# Designing an antibody Fv against an Actinomycetes peptidase inhibitor of family I36

Target sequence: MTSRILRVAATAGAAVALTAAGGLTATPASAASCYASGGNLYCGNDYNAGVYKFARFSNPSTGNPEGPIDRLHSTHSYFKCWKNGVRHGGGNTVWYYTYGDVSGAWGYVPASQVHTPTGSDPFPGVNIC

Starting Fv, with heavy (HC) and light (LC) chains each numbered sequentially: VH: EVQLQQSGAEIVRSGASVKLSCAASGFPSDNFKYHWVKQRPEQGLEWIGWIIPEFRRIAYAPKFQGKATMTADTSSNTAYLQLSRLTSEDTAVYFCNGIIYNPNGVMYDYWGQGTTLTVSS VL: DVLMTQTPLSLPVSLGDQASISCRSSQSLLLNNGINMLEWYLQKPGQSPKLLIYKASNRYSGVPDRFSGSGSGTDFTLKISRVEAEDLGVYYCFQRLHKPETFGGGTKLEIK

In silico complex, binder last:
């Protein structure tokens, strides 16, 4: 259905996706719509995904927890590059670097909140930070 | 300095669609975010959504899902707002608002002059 | 949606008075890093809104120092120490932490 299928099929949806000429395409599918372009990842993500200053959940020197410095409000986002960080709930160490939607801060999103296909982190063709 | 120039006033029939434009000049950066804001006559401001064209990123207010479609053309630095199935509720001034944060978190904020849309029966 | 409640709705003043406008949000606007994602705008008749304050207390470039913002969490205040004629218009608070982003209902600053 919605399945993924979303495709959007092409018609109205795709037409809504509007102008490709440097414009945004309204591709609805989340995990199924991941692609790399120019070394960057374009992929679905959890609404309100946390953007962290460092690819970690706590300060290793003090043990103090560190929360996100920004969040993603879009559910299909641009990720500039990836790096290894702390292992997260997705079972790997891959974090994607992106621009936060709330305050414009750059930071890392754990791959567990990025809708890459199972086993495809780091996503092929995406630059290492 | 960035300046935002919006398209001229529109009078459009109920049921039709319209496409409003917001052209940026003066060097917008690749993280330039365009917001669209609606203001009905003698009423307050209402957020429609935003688009970051270079990052192919977009967010809509739920109320405007299906009513509004935002697009952009990065080669001409122009953002567009298409409104469909127009009704009298869509009669309003529509503003575009451009936002950048620099690496230190300083905000830069730019507003277009607004476009008046009148929906006639 | 986060409800942004401004008080008062209308604020009559004499030039030179201090003015104070309150904005209360139905949810905390405090991002995990301690920053409040609250803005204040002024819209003069027939004009676009203009940013005055961002992140609750940061004065936007070119905004006179008679404008100050304060508050945290759910309660925020904009103060004008000495109202001038160019300060008249409608003031809006705006939150951008929670989608959808929402404006307050506005406060009209006008001459007594």
């Amino acid at each position: 259905m919605t399945s993924r299928i979303l495709r959007v099929a092409a018609t109205a949806g795709a037409a809504v996706a509007l102008t490709a000429a440097g414009g945004l395409t309204a591709t609805p599918a989340s995990a199924a719509s991941c692609y790399a372009s120019g070394g960057n990842l374009y992929c679905g993500n959890d609404y309100n995904a946390g953007v962290y200053k460092f690819a970690r959940f706590s300060n290793p020197s003090t043990g103090n927890p560190e929360g996100p410095i920004d969040r993603l409000h879009s559910t299909h986002s641009y990720f500039k590059c990836w790096k290894n960080g702390v292992r997260h709930g997705g079972g790997n160490t891959v974090w994607y670097y992106t621009y936060g939607d709330v305050s414009g801060a750059w930071g890392y999103v754990p791959a567990s909140q990025v809708h890459t296909p199972t086993g495809s982190d780091p996503f092929p063709g995406v630059n290492i930070c | 300095e960035v300046q935002l120039q919006q398209s001229g006033a529109e009078i459009v029939r109920s049921g039709a669609s319209v496409k409003l434009s917001c052209a940026a000049s003066g060097f917008p950066s690749d993280n330039f975010k365009y917001h669209w804001v609606k203001q009905r006559p003698e009423q307050g401001l209402e957020w429609i959504g935003w688009i970051i064209p270079e990052f192919r990123r977009i967010a809509y207010a739920p109320k405007f899902q299906g009513k509004a479609t935002m697009t952009a053309d990065t080669s001409s630095n122009t953002a567009y707002l298409q409104l469909s199935r127009l009704t009298s509720e869509d009669t309003a001034v529509y503003f575009c608002n451009g936002i950048i944060y620099n690496p230190n978190g300083v905000m830069y904020d730019y507003w277009g002059q607004g476009t008046t849309l009148t929906v006639s029966s | 949606d986060v409800l942004m409640t401004q008080t008062p709705l209308s604020l009559p003043v004499s030039l030179g008075d201090q003015a104070s406008i309150s904005c209360r949000s139905s949810q905390s606007l405090l991002l995990n890093n301690g920053i409040n994602m609250l803005e204040w705008y002024l819209q003069k008749p027939g004009q676009s809104p203009k940013l005055l304050i961002y992140k609750a207390s940061n004065r936007y470039s070119g905004v006179p120092d008679r404008f100050s913002g304060s508050g945290s969490g759910t309660d925020f205040t904009l103060k004008i120490s000495r109202v001038e004629a160019e300060d008249l218009g409608v003031y809006y608070c705006f939150q951008r932490l929670h989608k959808p982003e929402t404006f307050g209902g506005g406060t009209k600053l006008e001459i007594k």

All structures and binding effects described here are computed, and none has been measured.

## Variant 1: HC I52->V

The parent sequence, meaning the best design so far, is at this point the starting Fv. Its HC I52, in CDR-H2, rests against target Y99. What does HC I52->V do to predicted affinity?

Result: It lowers it, and the swap is dropped.

Valine keeps no steady contact with the target, although HC W50 gains one with target S74. Being one carbon smaller, valine probably falls short of the Y99 ring.

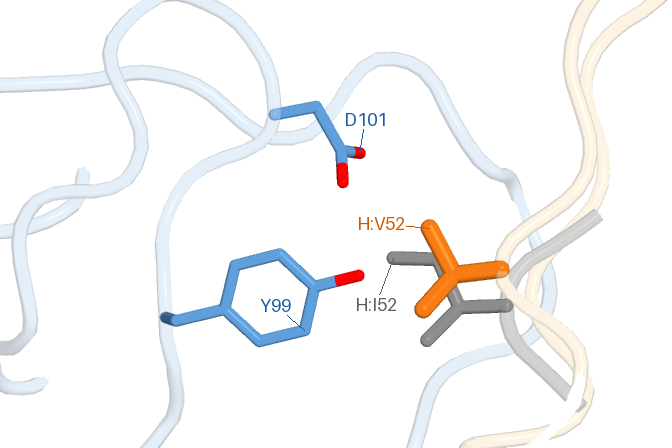
HC I52->V is shown near target Y99 and D101, with the old side chain gray, the new one orange and target residues blue. Throughout, dashed lines are the polar contacts of just the one model drawn; the text goes by what most predictions agree on, which may be fewer bonds.

## Variant 2: LC M37->R

LC M37, in CDR-L1, lies against target V102 and S103. Does LC M37->R reduce predicted affinity?

Result: Yes, sharply. The parent sequence stands.

The variant has no reliably modelled binding position. Methionine is flexible and nonpolar, and burying arginine's charge beside a valine is probably costly.

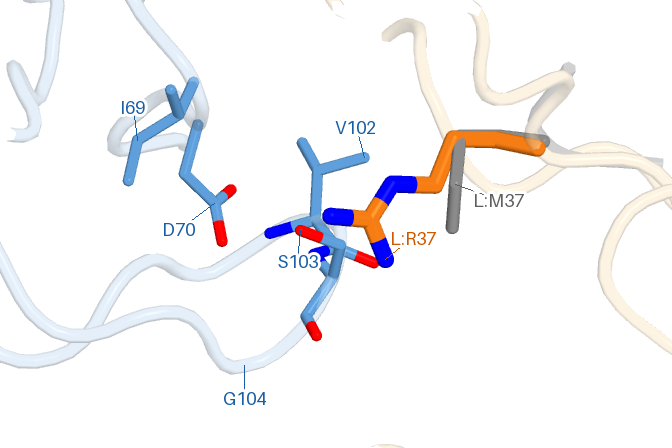
LC M37->R is overlaid on the parent pose, near target I69, D70, V102 and S103.

## Variant 3: HC I51->V + HC R57->Y

Both positions are in CDR-H2, where I51 makes no lasting target contact. R57 forms a salt bridge with target D101, hydrogen bonds to T98 and the backbones of Y78 and Y99, and lies along S74 and S77. What happens to predicted binding in this variant?

Result: It likely falls a long way, and neither swap is kept.

No dependable complex emerges. Tyrosine cannot form the salt bridge, which makes it the likelier cause, but the paired swaps cannot be judged separately.

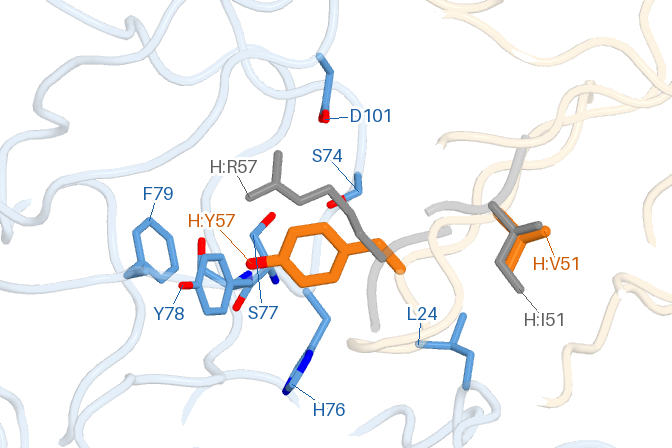
HC I51->V + HC R57->Y is overlaid on the parent pose, near target S74, S77, Y78 and D101.

## Variant 4: LC N32->T

LC N32, in CDR-L1, touches target G67 and P68 and hydrogen bonds to R71. Does the LC N32->T variant show enhanced predicted affinity over the parent sequence?

Result: No, it is comparable, so the parent sequence stays.

Threonine gives up those contacts and hydrogen bonds to the backbone of target P68. Either the new bond compensates or the old contacts contribute little.

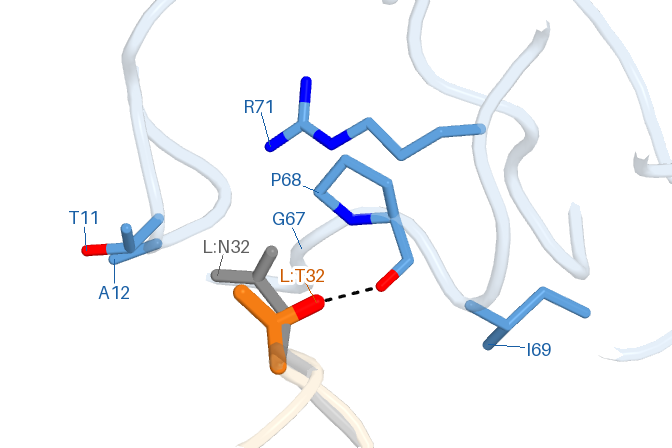
LC N32->T is shown with target G67, P68, I69 and R71.

## Variant 5: HC E54->D + HC R57->L

In CDR-H2, E54 only grazes target Y42, while R57 holds the salt bridge to target D101 and the neighboring hydrogen bonds. Is this variant predicted to improve on the parent sequence?

Result: No, it is a large step backward and is discarded.

Its placement on the target is uncertain. Leucine's side chain offers neither charge nor hydrogen bonds, a plausible reason for the loss, though shortening E54 may also contribute.

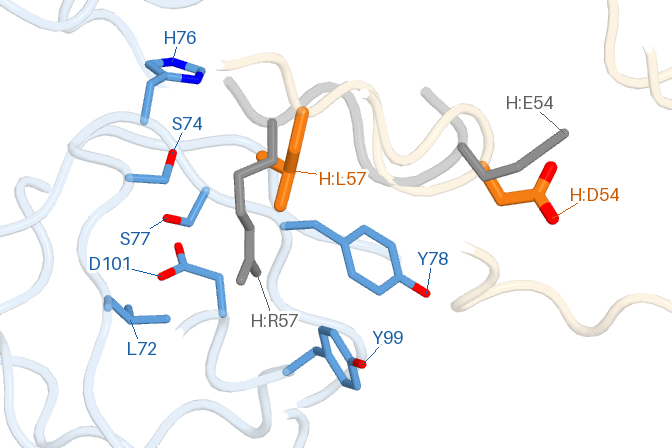
HC E54->D + HC R57->L is shown near target S74, S77, Y78, Y99 and D101.

## Variant 6: LC L31->G

LC L31, in CDR-L1, sits against target I69 and D70. What does LC L31->G do to predicted affinity?

Result: It lowers it greatly, so leucine stays.

The variant finds no convincing fit on the target. Glycine removes the nonpolar surface that meets I69 and may also loosen the binder's loop.

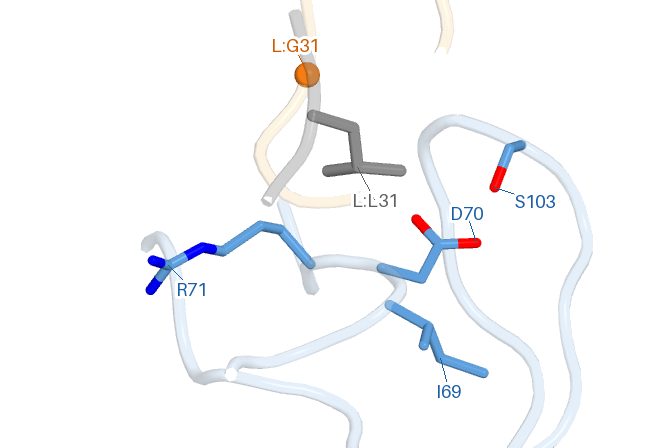
LC L31->G is shown with target I69, D70, R71 and S103.

## Variant 7: HC Y101->D + LC H98->N

HC Y101, in CDR-H3, rests on target S103 and G104. LC H98, in CDR-L3, brushes target H73. Does this pair of swaps reduce predicted affinity?

Result: No, it leaves it about as is. Neither is carried forward.

The binder shifts. HC D101 loses the ring's contacts but hydrogen bonds through its backbone to target Y99, and LC N98 still only brushes H73. HC R57 gains contact with target Y99, and HC P103 with target A105. LC N32 trades target G67 and R71 for a hydrogen bond to the P68 backbone. These gains may offset the losses.

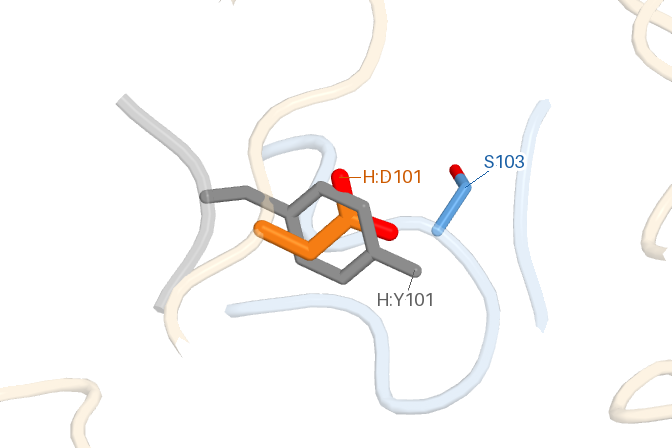
HC Y101->D is shown near target S103, with the parent binder overlaid on the variant's pose.

## Variant 8: HC F55->G

HC F55, in CDR-H2, nestles against target Y78, Y99 and W106. What happens to predicted binding with HC F55->G?

Result: It likely goes down, and the swap is set aside.

Glycine only skims target Y42, H76 and Y78. HC R57 gains contact with target Y99, but HC R56 loses its hydrogen bond to target Y35 and its contact with Y42. The phenyl ring probably both fills the aromatic patch and steadies its neighbor.

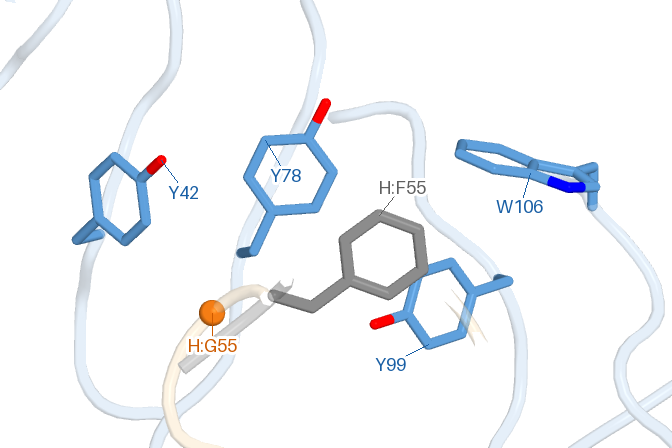
HC F55->G is shown with target Y42, Y78, Y99 and W106.

## Variant 9: LC N32->H

LC N32 still meets target G67, P68 and R71. Does the LC N32->H variant show enhanced predicted affinity?

Result: No, it is comparable, and the parent sequence is unchanged.

Histidine stays against G67 and P68 and hydrogen bonds to the G67 backbone in place of R71. Together with the threonine variant, this suggests a tolerant position where the R71 bond is dispensable.

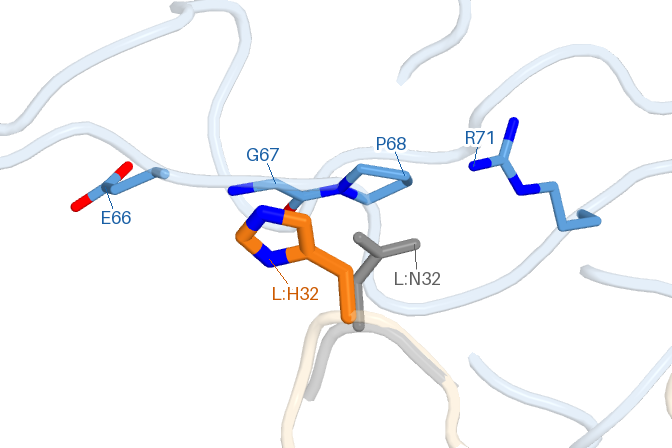
LC N32->H is shown with target E66, G67, P68 and R71.

## Variant 10: LC K99->V

LC K99, in CDR-L3, leans on target Y47 and H73. Is the LC K99->V variant predicted to improve on the parent sequence?

Result: Yes, it is an improvement and becomes the parent sequence.

Valine keeps those contacts, and the backbone of HC I58 gains a hydrogen bond to target S74. Lysine has no salt bridge here, so a compact nonpolar side chain may meet the same rings without the cost of a partly buried charge.

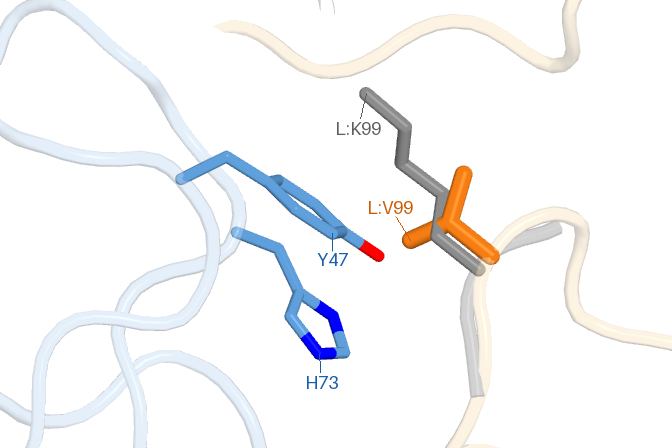
LC K99->V is shown with target Y47 and H73, with the earlier binder overlaid on the variant's pose.

## Variant 11: HC I58->D + LC K55->R

HC I58, in CDR-H2, bonds to target S74 through its backbone. LC K55, in CDR-L2, is only lightly in touch with target S103. What does this pair do to predicted affinity?

Result: Nothing meaningful; affinity holds steady, and neither swap is kept.

The binder shifts, and HC D58 retains the backbone bond, which needs no particular side chain. LC R55 adds a hydrogen bond to the backbone of target S103. The contacts do not explain why this brings no gain.

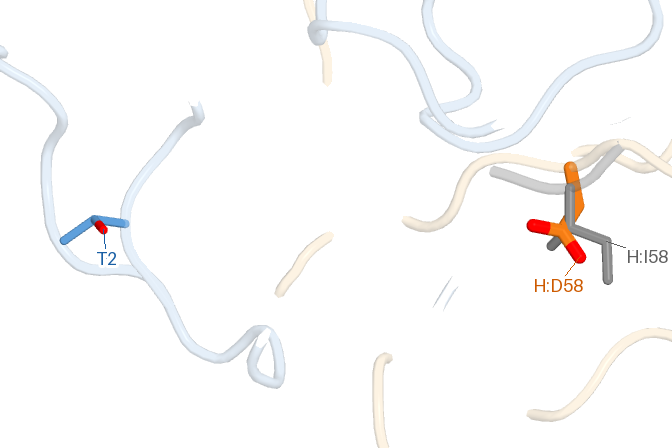
HC I58->D is shown with target T2.

## Variant 12: HC R57->E

HC R57 still pairs with target D101 amid hydrogen bonds to Y78, T98 and Y99. Does HC R57->E reduce predicted affinity?

Result: Yes, drastically. The parent sequence stands.

No trustworthy binding arrangement is found. Glutamate would set a negative charge beside target D101, probably turning attraction into repulsion. As a lone swap, it ties the loss directly to position 57.

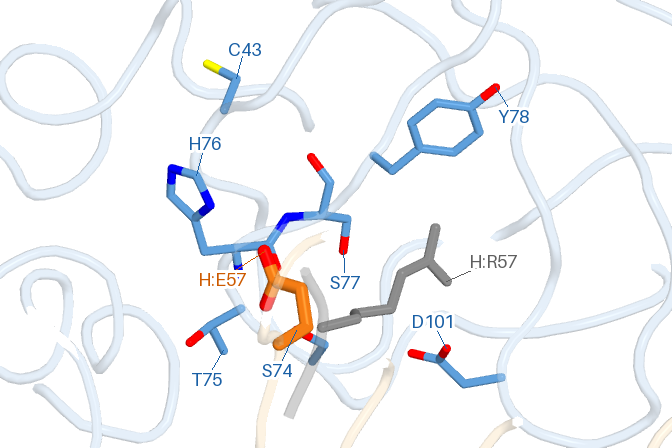
HC R57->E is overlaid on the parent pose, near target S74, S77, Y78 and D101.

## Variant 13: HC Y101->F + LC N32->Y

HC Y101 lies on target S103 and G104, while LC N32 touches target P68 and hydrogen bonds to R71. What happens to predicted binding in this variant?

Result: It likely goes up, and both swaps enter the parent sequence.

HC F101 keeps the same contacts without the hydroxyl. LC Y32 leaves P68 and R71 to lie against target I69, and LC N33 loses its contact and backbone-directed hydrogen bond with I69. Better nonpolar contact may explain the gain, but neither swap can be credited alone.

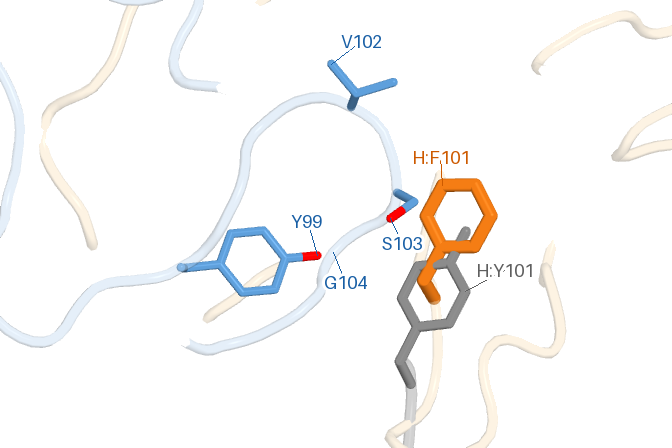
HC Y101->F is shown with target Y99, V102, S103 and G104.

## Variant 14: HC R57->K

HC R57 retains its salt bridge to target D101, its hydrogen bonds to T98 and the Y78 and Y99 backbones, and its contacts with S74 and S77. Does the HC R57->K variant show enhanced predicted affinity?

Result: Yes, enhanced. It becomes the parent sequence.

Lysine keeps the salt bridge, the Y99 backbone bond and the serine contacts, but loses the bonds to Y78 and T98. Given the variants with tyrosine, leucine and glutamate, positive charge appears to be what matters most here. The contacts do not explain lysine's advantage over arginine.

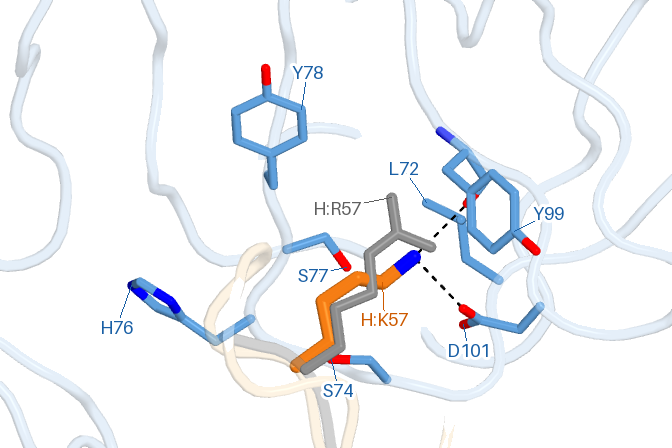
HC R57->K is shown with target S74, S77, Y78, Y99 and D101.

## What this target wants

The best design carries HC R57->K + HC Y101->F + LC N32->Y + LC K99->V. It is predicted to bind far better than the starting Fv, with a confidently modelled interface.

Final sequence: VH: EVQLQQSGAEIVRSGASVKLSCAASGFPSDNFKYHWVKQRPEQGLEWIGWIIPEFRKIAYAPKFQGKATMTADTSSNTAYLQLSRLTSEDTAVYFCNGIIFNPNGVMYDYWGQGTTLTVSS VL: DVLMTQTPLSLPVSLGDQASISCRSSQSLLLYNGINMLEWYLQKPGQSPKLLIYKASNRYSGVPDRFSGSGSGTDFTLKISRVEAEDLGVYYCFQRLHVPETFGGGTKLEIK

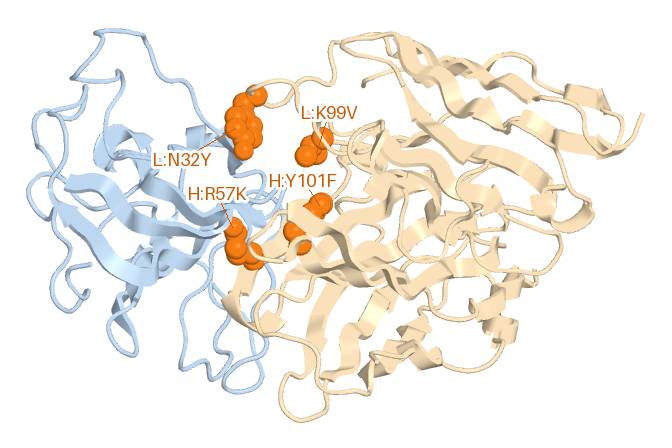
The final complex is shown with the target pale blue, the binder pale orange and the side chains that differ from the start as orange spheres.

The predictions favor a positive charge at HC 57, preferably lysine, facing target D101. Beside it, they favor an aromatic ring at HC 55 against target Y78, Y99 and W106, and isoleucine at HC 52 to reach Y99. On the light chain, they favor nonpolar side chains: L31 against target I69, M37 against V102, and V99 against Y47 and H73.

HC F101 and LC Y32 are favored as a pair, though both positions appear tolerant. HC N31, K33, W50 and R56 and LC L97 also contact the target, but their preferences are untested.

The predictions argue against losing or reversing the charge at HC 57, putting arginine at LC 37, and shrinking HC 52, HC 55 or LC 31. An extra hydrogen bond does not by itself promise stronger predicted binding.